Client: My target is curlin from the Sinorhizobium/Ensifer group, possibly just one domain of it: MLKALAISALLAFSTVSSAYAGNNVSVTSQSGFGNMSATGQSGWGNFSGTGQVGKGNQSVSVQKGTGNISGTAQFGKHHKSITLQKGKYNASGTFQFGWGNKSLTHQDGEGNLSITVQD

My starting design is a 93-residue minibinder: NEMLQLLRVVQQIMEAFVRQVEKQTGVKSEELRRILRETRELVEEYERLVERGEASAEAEREAMRRMKALAAQLKQAAQRARIEAEERRKRHN

Predicted complex (target, then binder):
Amino acid sequence: MLKALAISALLAFSTVSSAYAGNNVSVTSQSGFGNMSATGQSGWGNFSGTGQVGKGNQSVSVQKGTGNISGTAQFGKHHKSITLQKGKYNASGTFQFGWGNKSLTHQDGEGNLSITVQD
Amino acid sequence: NEMLQLLRVVQQIMEAFVRQVEKQTGVKSEELRRILRETRELVEEYERLVERGEASAEAEREAMRRMKALAAQLKQAAQRARIEAEERRKRHN
Repeated sequence: MLKALAISALLAFSTVSSAYAGNNVSVTSQSGFGNMSATGQSGWGNFSGTGQVGKGNQSVSVQKGTGNISGTAQFGKHHKSITLQKGKYNASGTFQFGWGNKSLTHQDGEGNLSITVQD
Repeated sequence: NEMLQLLRVVQQIMEAFVRQVEKQTGVKSEELRRILRETRELVEEYERLVERGEASAEAEREAMRRMKALAAQLKQAAQRARIEAEERRKRHN
């Protein structure tokens, strides 16, 4: 009983809090088991939002520059998302449903728009 | 409630994305605004279900289905706004 509870607690992941660096905003919400999120922001005015519900979802978002917007929502199990933005005013939305979807978004420049919806 | 928290984050993501699309394109799209209204309505409806203890597995699946549809619509609406912006630039060159 106690060992099973300790193992379950060790497999739970912490919510990654918002970070401030040059008027950057990061919002993260994680629910379920074994979800992992990493966000890196460098520059000014970047926004990153990440929501994970389910099991074993992985999200990495890296923004370098000004005014970039990244949003990632993973619903289900074992999704993997990587978003890399360099430059100005790039916008990315990634929405993954079902099981085992993988996404890589790389934006370099100005004003690039990307939406990925996987099911 | 975990699903409600996720829906709220998704709403924030869509709002930020639409603001950026409208800023970049200069197009005030009623389609994008409709998607934001429907997303807000979805979140509010689900919140009421949670408050009443009625957020069943079926309600959760329905909220997910609606969110999937809104995400797909957002993709299409953003693409249309980009096309409209290109058309306007060609007329004003």

Where does it sit?

Consultant: Its first and third helices lie across the target's strands. There, small target residues such as Gly49, Gly51, Gly71 and Gly93 are mixed with larger hydrophobic ones, including Phe47, Phe75, Phe95, Phe97 and Ile115. Every structure and outcome here is a computed prediction, with no lab measurement behind it. Each variant makes swaps in the template, meaning the best binder design so far.

Client: Leu6 in the first helix rests against the target's Gly51, Val53 and Phe75. Is Leu6 to Gly positive, negative or null for affinity?

Consultant: Positive, by the prediction, so this becomes the template. Gly6 only grazes the target's Val53 and Phe75, but binder Met3 and Val10 now reach Phe75, and binder Val9 reaches target Gly51. Removing the side chain probably lets the helix settle closer, outweighing a lost hydrogen bond from binder Glu2 to target Ser31.

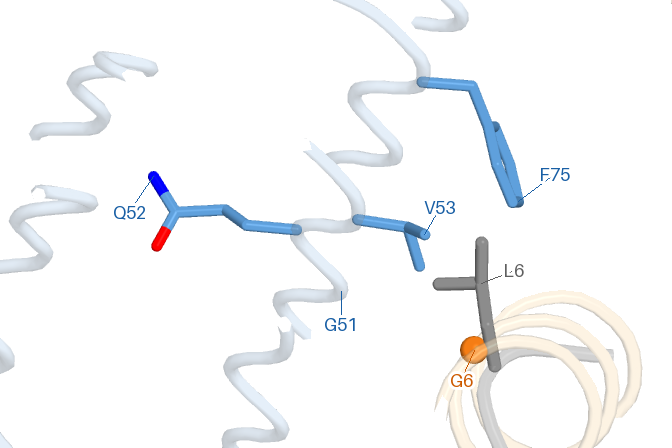
Leu6 to Gly, with the old side chain in gray, the new residue in orange and target Gly51, Gln52, Val53 and Phe75 in blue. Here and below, any dashes link polar atoms that lie close in one sampled model; the discussion ignores those that don't recur across predictions.

Client: Gln24 in the first helix touches target Gly111, and Ala71 in the third touches target Phe95, Phe97 and Val117. Can a variant with Gln24 to Leu and Ala71 to Leu out-bind the template?

Consultant: Yes, it is predicted to, and both swaps carry forward. Leu24 meets target Tyr89, Gly111 and Leu113, while Leu71 keeps the two phenylalanines. Some packing disappears elsewhere, including that of binder Met14 and Leu74 on target Phe95. Leucine plausibly suits both hydrophobic patches, but neither swap can be credited alone.

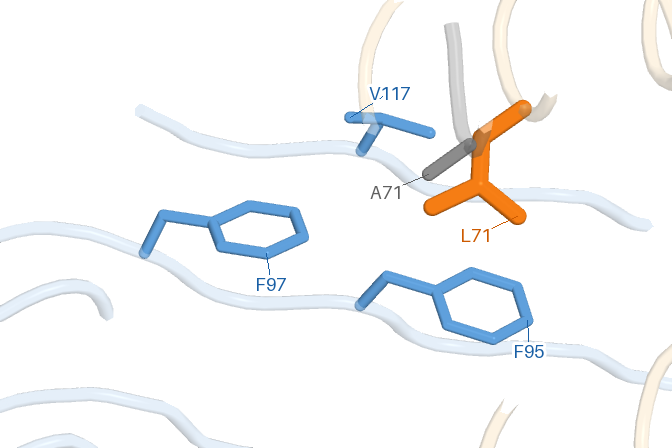
Ala71 to Leu, with target Phe95, Phe97 and Val117.

Client: Arg8 in the first helix has no lasting contact with the target. Gain, loss or no change from Arg8 to Gln?

Consultant: No predicted change, so the template stands. Glutamine finds no partner either, which may be why losing the charge matters little.

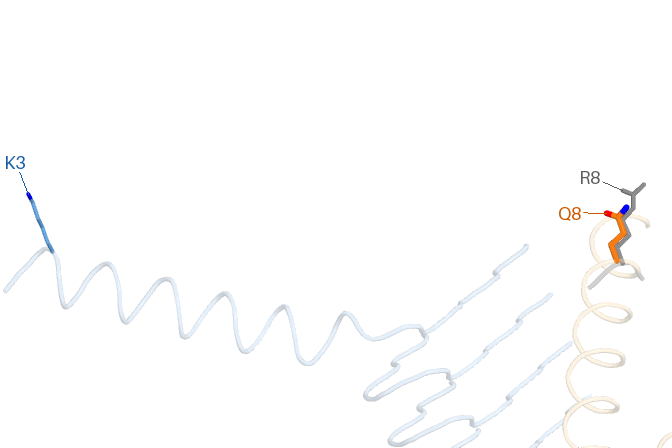
Arg8 to Gln, with target Lys3.

Client: Ile13 in the first helix lies on target Gly71, Thr72 and Phe95. How would you rate Ile13 to Val?

Consultant: Strongly negative for predicted affinity, so Ile13 stays. Valine keeps target Gly71 and Phe95 but loses Thr72. It is only one carbon smaller, yet that extra reach seems necessary where the target's own side chains are short.

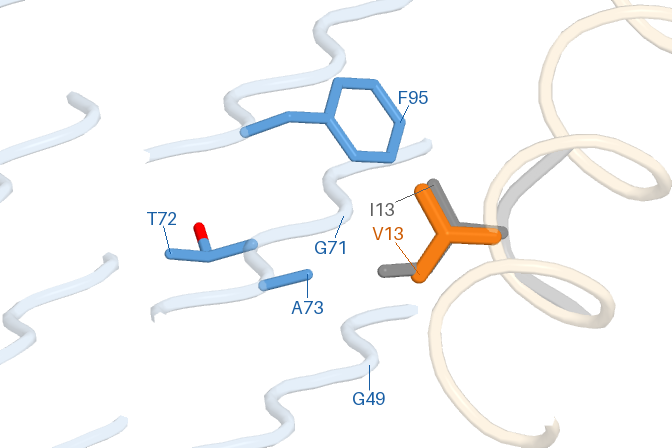
Ile13 to Val, with target Gly49, Gly71, Thr72, Ala73 and Phe95.

Client: Lys68 in the third helix leans on target Phe97 and forms a salt bridge with target Asp119. Can Lys68 to Leu beat the template?

Consultant: No, it is predicted to fall far short. Leucine still touches the ring but cannot pair with the acid. Lysine probably fits because it offers both a hydrocarbon stem and a positive tip, and it stays.

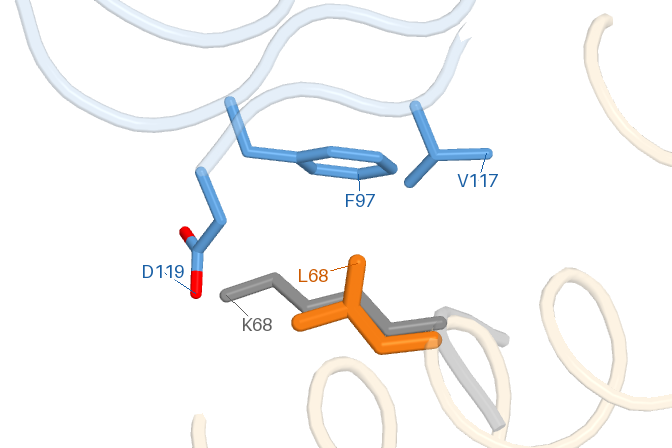
Lys68 to Leu, with target Phe97, Val117 and Asp119.

Client: In the first helix, Gln12 just brushes target Val27, and Phe17 contacts target Ala91 and Ile115. Gain, loss or no change from Gln12 to Leu with Phe17 to Leu?

Consultant: A predicted gain, and both join the template. Leu12 sits against target Val27 and Phe47, while Leu17 covers target Ala91, Ser92, Gly93 and Phe95. The first may add hydrophobic burial and the second may fit the strand better than a rigid ring, though their shares cannot be separated.

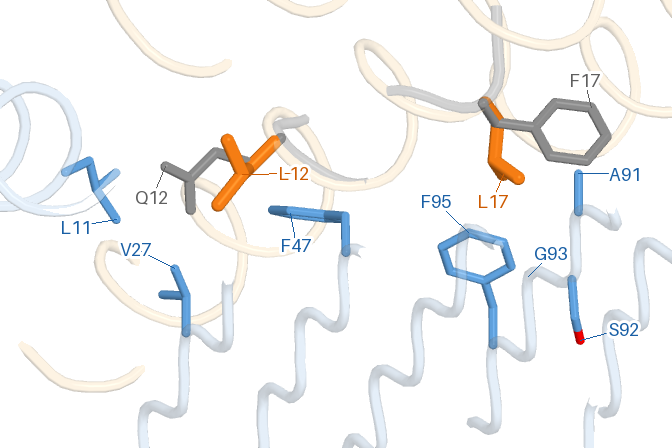
Phe17 to Leu and Gln12 to Leu, with target residues including Val27, Phe47, Ala91 and Phe95.

Client: Met3 in the first helix touches target Phe75, and Arg82 in the third hydrogen-bonds to the backbone of target Gly111. How do you rate Met3 to Phe with Arg82 to Lys?

Consultant: Null, as modelled, so neither is kept. Phe3 touches the same ring, Lys82 has no stable contact, and binder Lys23 picks up target Tyr89. One hydrophobic side chain apparently stands in for another at position 3.

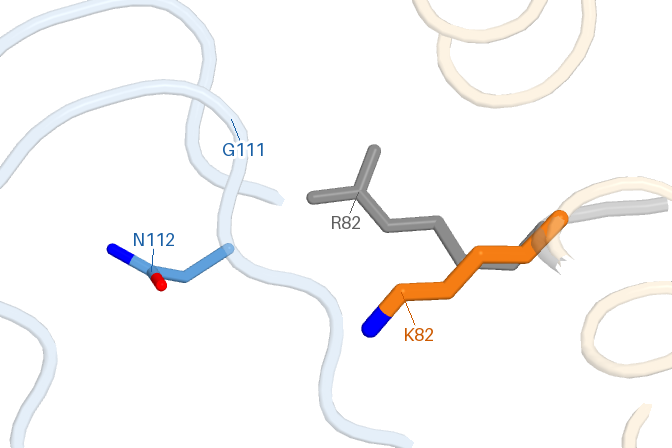
Arg82 to Lys, with target Gly111 and Asn112.

Client: Neither Arg8 nor the third helix's Gln79 steadily engages the target. Can Arg8 to Gln with Gln79 to Glu out-bind the template?

Consultant: No, the prediction is a tie, and the template stands. Gln8 skims target Leu2 and Lys3, and Glu79 remains unengaged. Binder Gln5 gains a hydrogen bond to target Ser31 and binder Lys23 meets target Tyr89, seemingly to little effect.

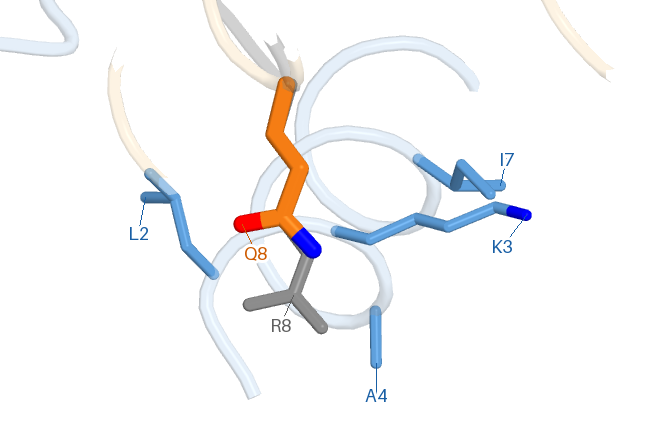
Arg8 to Gln, with target Leu2, Lys3, Ala4 and Ile7.

Client: Gain, loss or no change from Gln79 to Glu alone?

Consultant: No change is expected, so Gln79 stays. Neither side chain holds on to the target, so the new charge presumably has nothing there to act on.

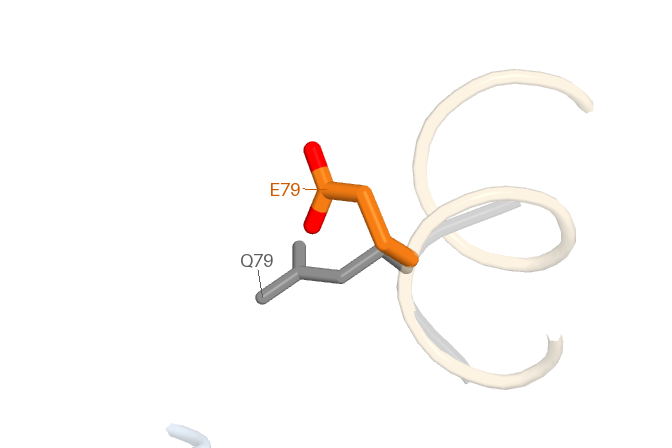
Gln79 to Glu, with no target residue near enough to draw.

Client: Leu12 touches target Val27 and Phe47, and Leu17 touches target Ala91, Ser92, Gly93 and Phe95. How do you rate Leu12 to Phe with Leu17 to Ala?

Consultant: Strongly negative in the prediction, so both leucines stay. Phe12 keeps only target Phe47, and Ala17 has no steady partner. Binder Ala16 also loses target Phe47 and Ile69, and binder Gln20 loses its hydrogen bond to the backbone of target Gly67. Alanine may leave a gap, or phenylalanine may prop the helix up, or both.

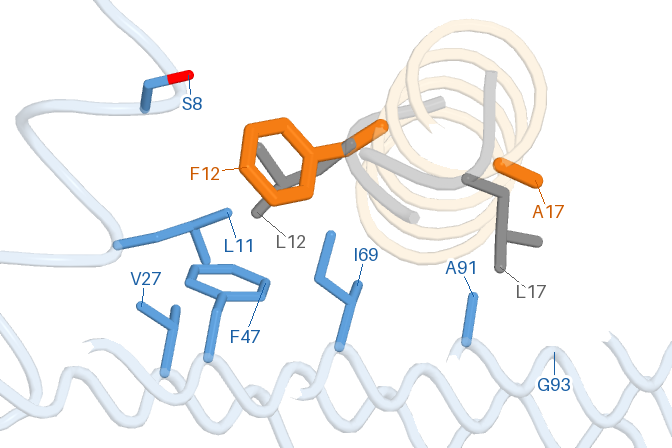
Leu17 to Ala and Leu12 to Phe, with target residues including Val27, Phe47, Ile69, Ala91 and Gly93.

Client: Arg8 still lacks a steady partner in the current template. Can Arg8 to Gln come out ahead here?

Consultant: No, it is computed to tie and is set aside. Gln8 stays free. Binder Gln5 and Lys23 again reach target Ser31 and Tyr89, respectively, suggesting those contacts add little.

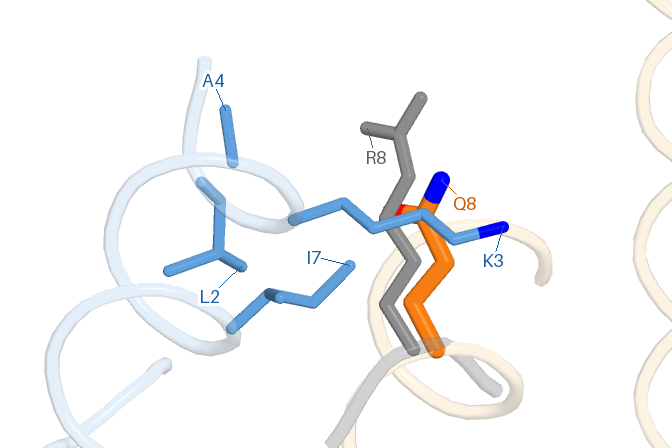
Arg8 to Gln, shown with target Leu2, Lys3, Ala4 and Ile7.

Client: Glu2, at the start of the first helix, touches target Ser31, and Arg82 bonds to target Gly111. Gain, loss or no change from Glu2 to Pro with Arg82 to Lys?

Consultant: No predicted change, and neither carries forward. Pro2 keeps the serine contact, and Lys82 trades the hydrogen bond for packing against target Leu113. Proline is often tolerated in a helix's first turn, which may apply here.

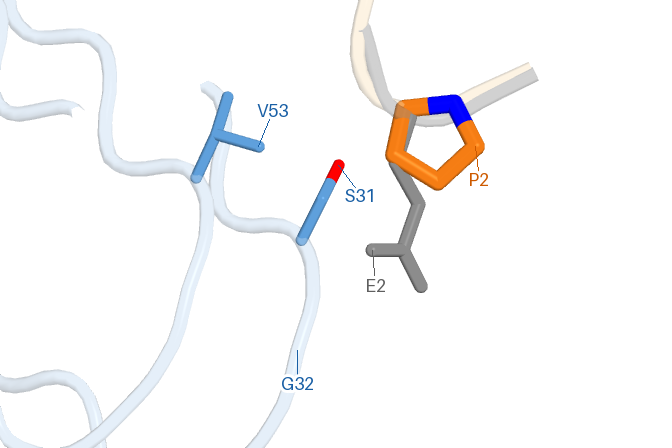
Glu2 to Pro, with target Ser31, Gly32 and Val53.

Client: Met64 in the third helix contacts target Phe75 and Phe97. How do you rate Met64 to Glu, again with Arg82 to Lys?

Consultant: Null for predicted affinity, so the template holds. Glu64 keeps only target Phe97, and Lys82 touches target Leu113. Tolerating a charge suggests position 64 is partly exposed to water.

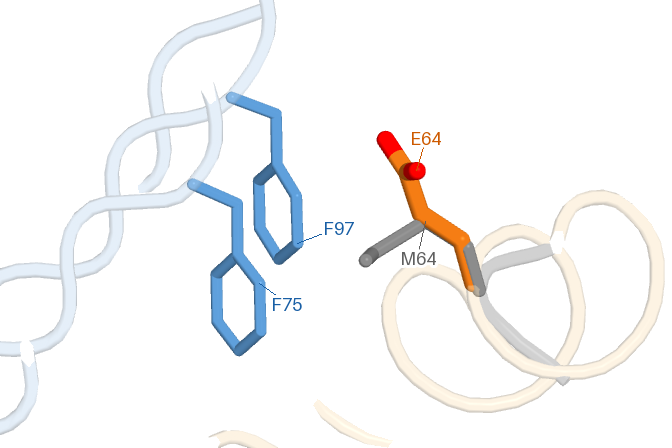
Met64 to Glu, with target Phe75 and Phe97.

Client: Ala85, late in the third helix, has no regular target contact. Can Ala85 to Gly out-bind the template?

Consultant: No, it is predicted to tie, so Ala85 stays. Glycine makes no contact either, and any loosening of the helix is probably too peripheral to matter.

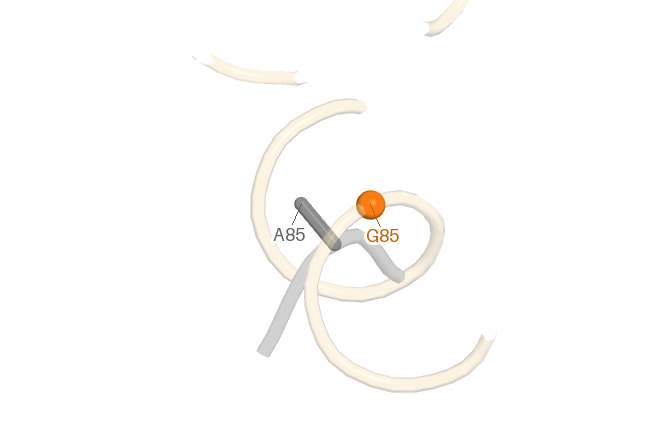
Ala85 to Gly, with no target residue close enough to show.

Client: Gly6 grazes target Val53 and Phe75, and Leu71 rests on target Phe95 and Phe97. Gain, loss or no change from Gly6 to Leu with Leu71 to Gly?

Consultant: A predicted loss, so both are dropped. Leu6 contacts target Gly51, Gln52, Val53 and Phe75, while Gly71 merely brushes target Val117. Some starting contacts return, but binder Met3 and Val10 lose target Phe75, and binder Val9 loses target Gly51. Leu6 may hold the helix off again, though stripping position 71 could also be responsible.

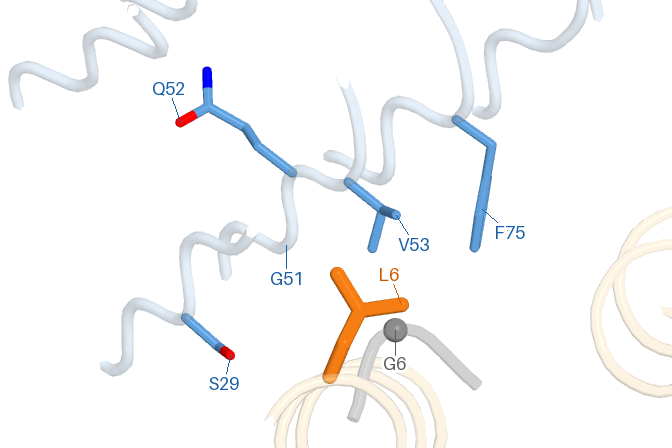
Gly6 to Leu, with target Ser29, Gly51, Gln52, Val53 and Phe75.

Client: Take that same glycine, plus binder Glu47, which sits in the second helix without a target partner. How do you rate Gly6 to Ser with Glu47 to Val?

Consultant: Negative, as modelled, and neither is kept. Ser6 touches target Phe75, but binder Met3 loses that ring and binder Val9 loses target Gly51. Even serine may be too bulky here. Val47 stays off the target, although its poor fit to helices could contribute.

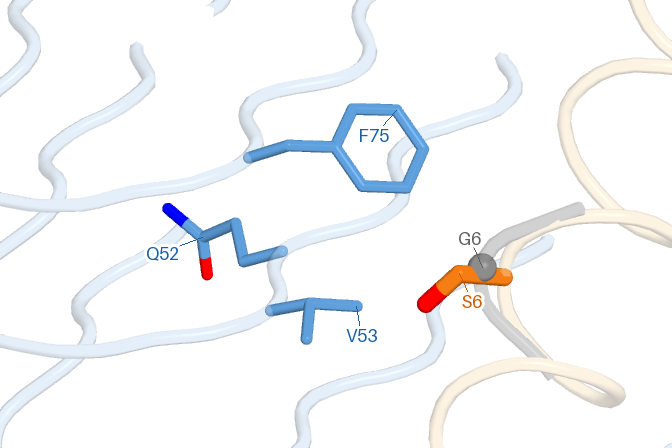
Gly6 to Ser, with target Gln52, Val53 and Phe75.

Client: Arg82 still bonds to the backbone of target Gly111. Can Arg82 to Lys alone beat the template?

Consultant: No, a tie is predicted, and Arg82 stays. Lysine only skims target Gly111 and Leu113, so that hydrogen bond appears dispensable.

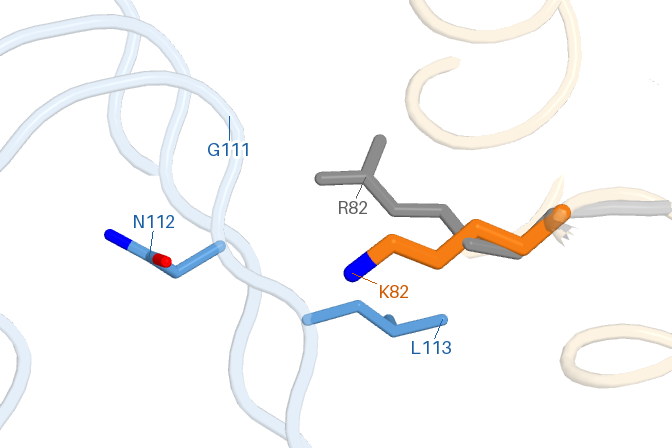
Arg82 to Lys, with target Gly111, Asn112 and Leu113.

Client: Which design is best overall?

Consultant: The one carrying Leu6 to Gly, Gln12 to Leu, Phe17 to Leu, Gln24 to Leu and Ala71 to Leu. It is predicted to be far better than the start, with a confidently modelled interface. Its sequence is: NEMLQGLRVVQLIMEALVRQVEKLTGVKSEELRRILRETRELVEEYERLVERGEASAEAEREAMRRMKALLAQLKQAAQRARIEAEERRKRHN

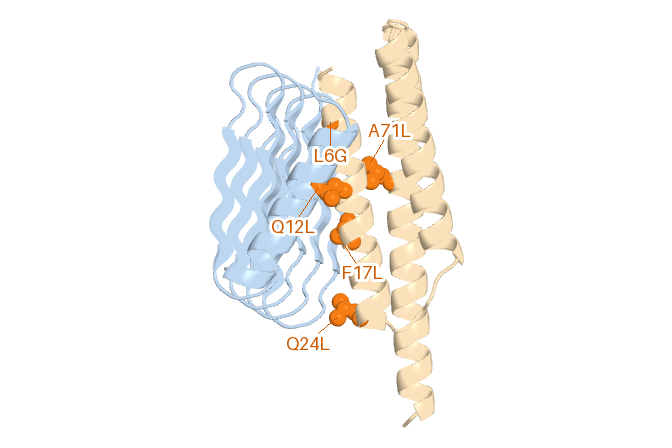
The whole final complex, with the target in pale blue, the binder in pale orange and side chains that differ from the start as orange spheres.

Client: So what does this target want from a binder?

Consultant: The predictions favor a first helix lying close to the strands, with hydrophobic side chains sized to fit. On the binder, that means glycine at 6, apparently letting Met3, Val9 and Val10 reach the surface, and isoleucine at 13. Leucines are favored at 12 and 17, and at 24 and 71, though that evidence comes in pairs. Binder Lys68 supplies a positive charge for target Asp119, and binder Gln20, never swapped, bonds to the target backbone at Gly67 and Tyr89.

Binder positions 2, 3, 8, 64, 79, 82 and 85 tolerate the swaps tried. The predictions argue most directly against shortening Ile13 or giving up Lys68's salt bridge. They also disfavor bulk at 6 and, from paired swaps only, phenylalanine at 12 and very small residues at 17 or 71.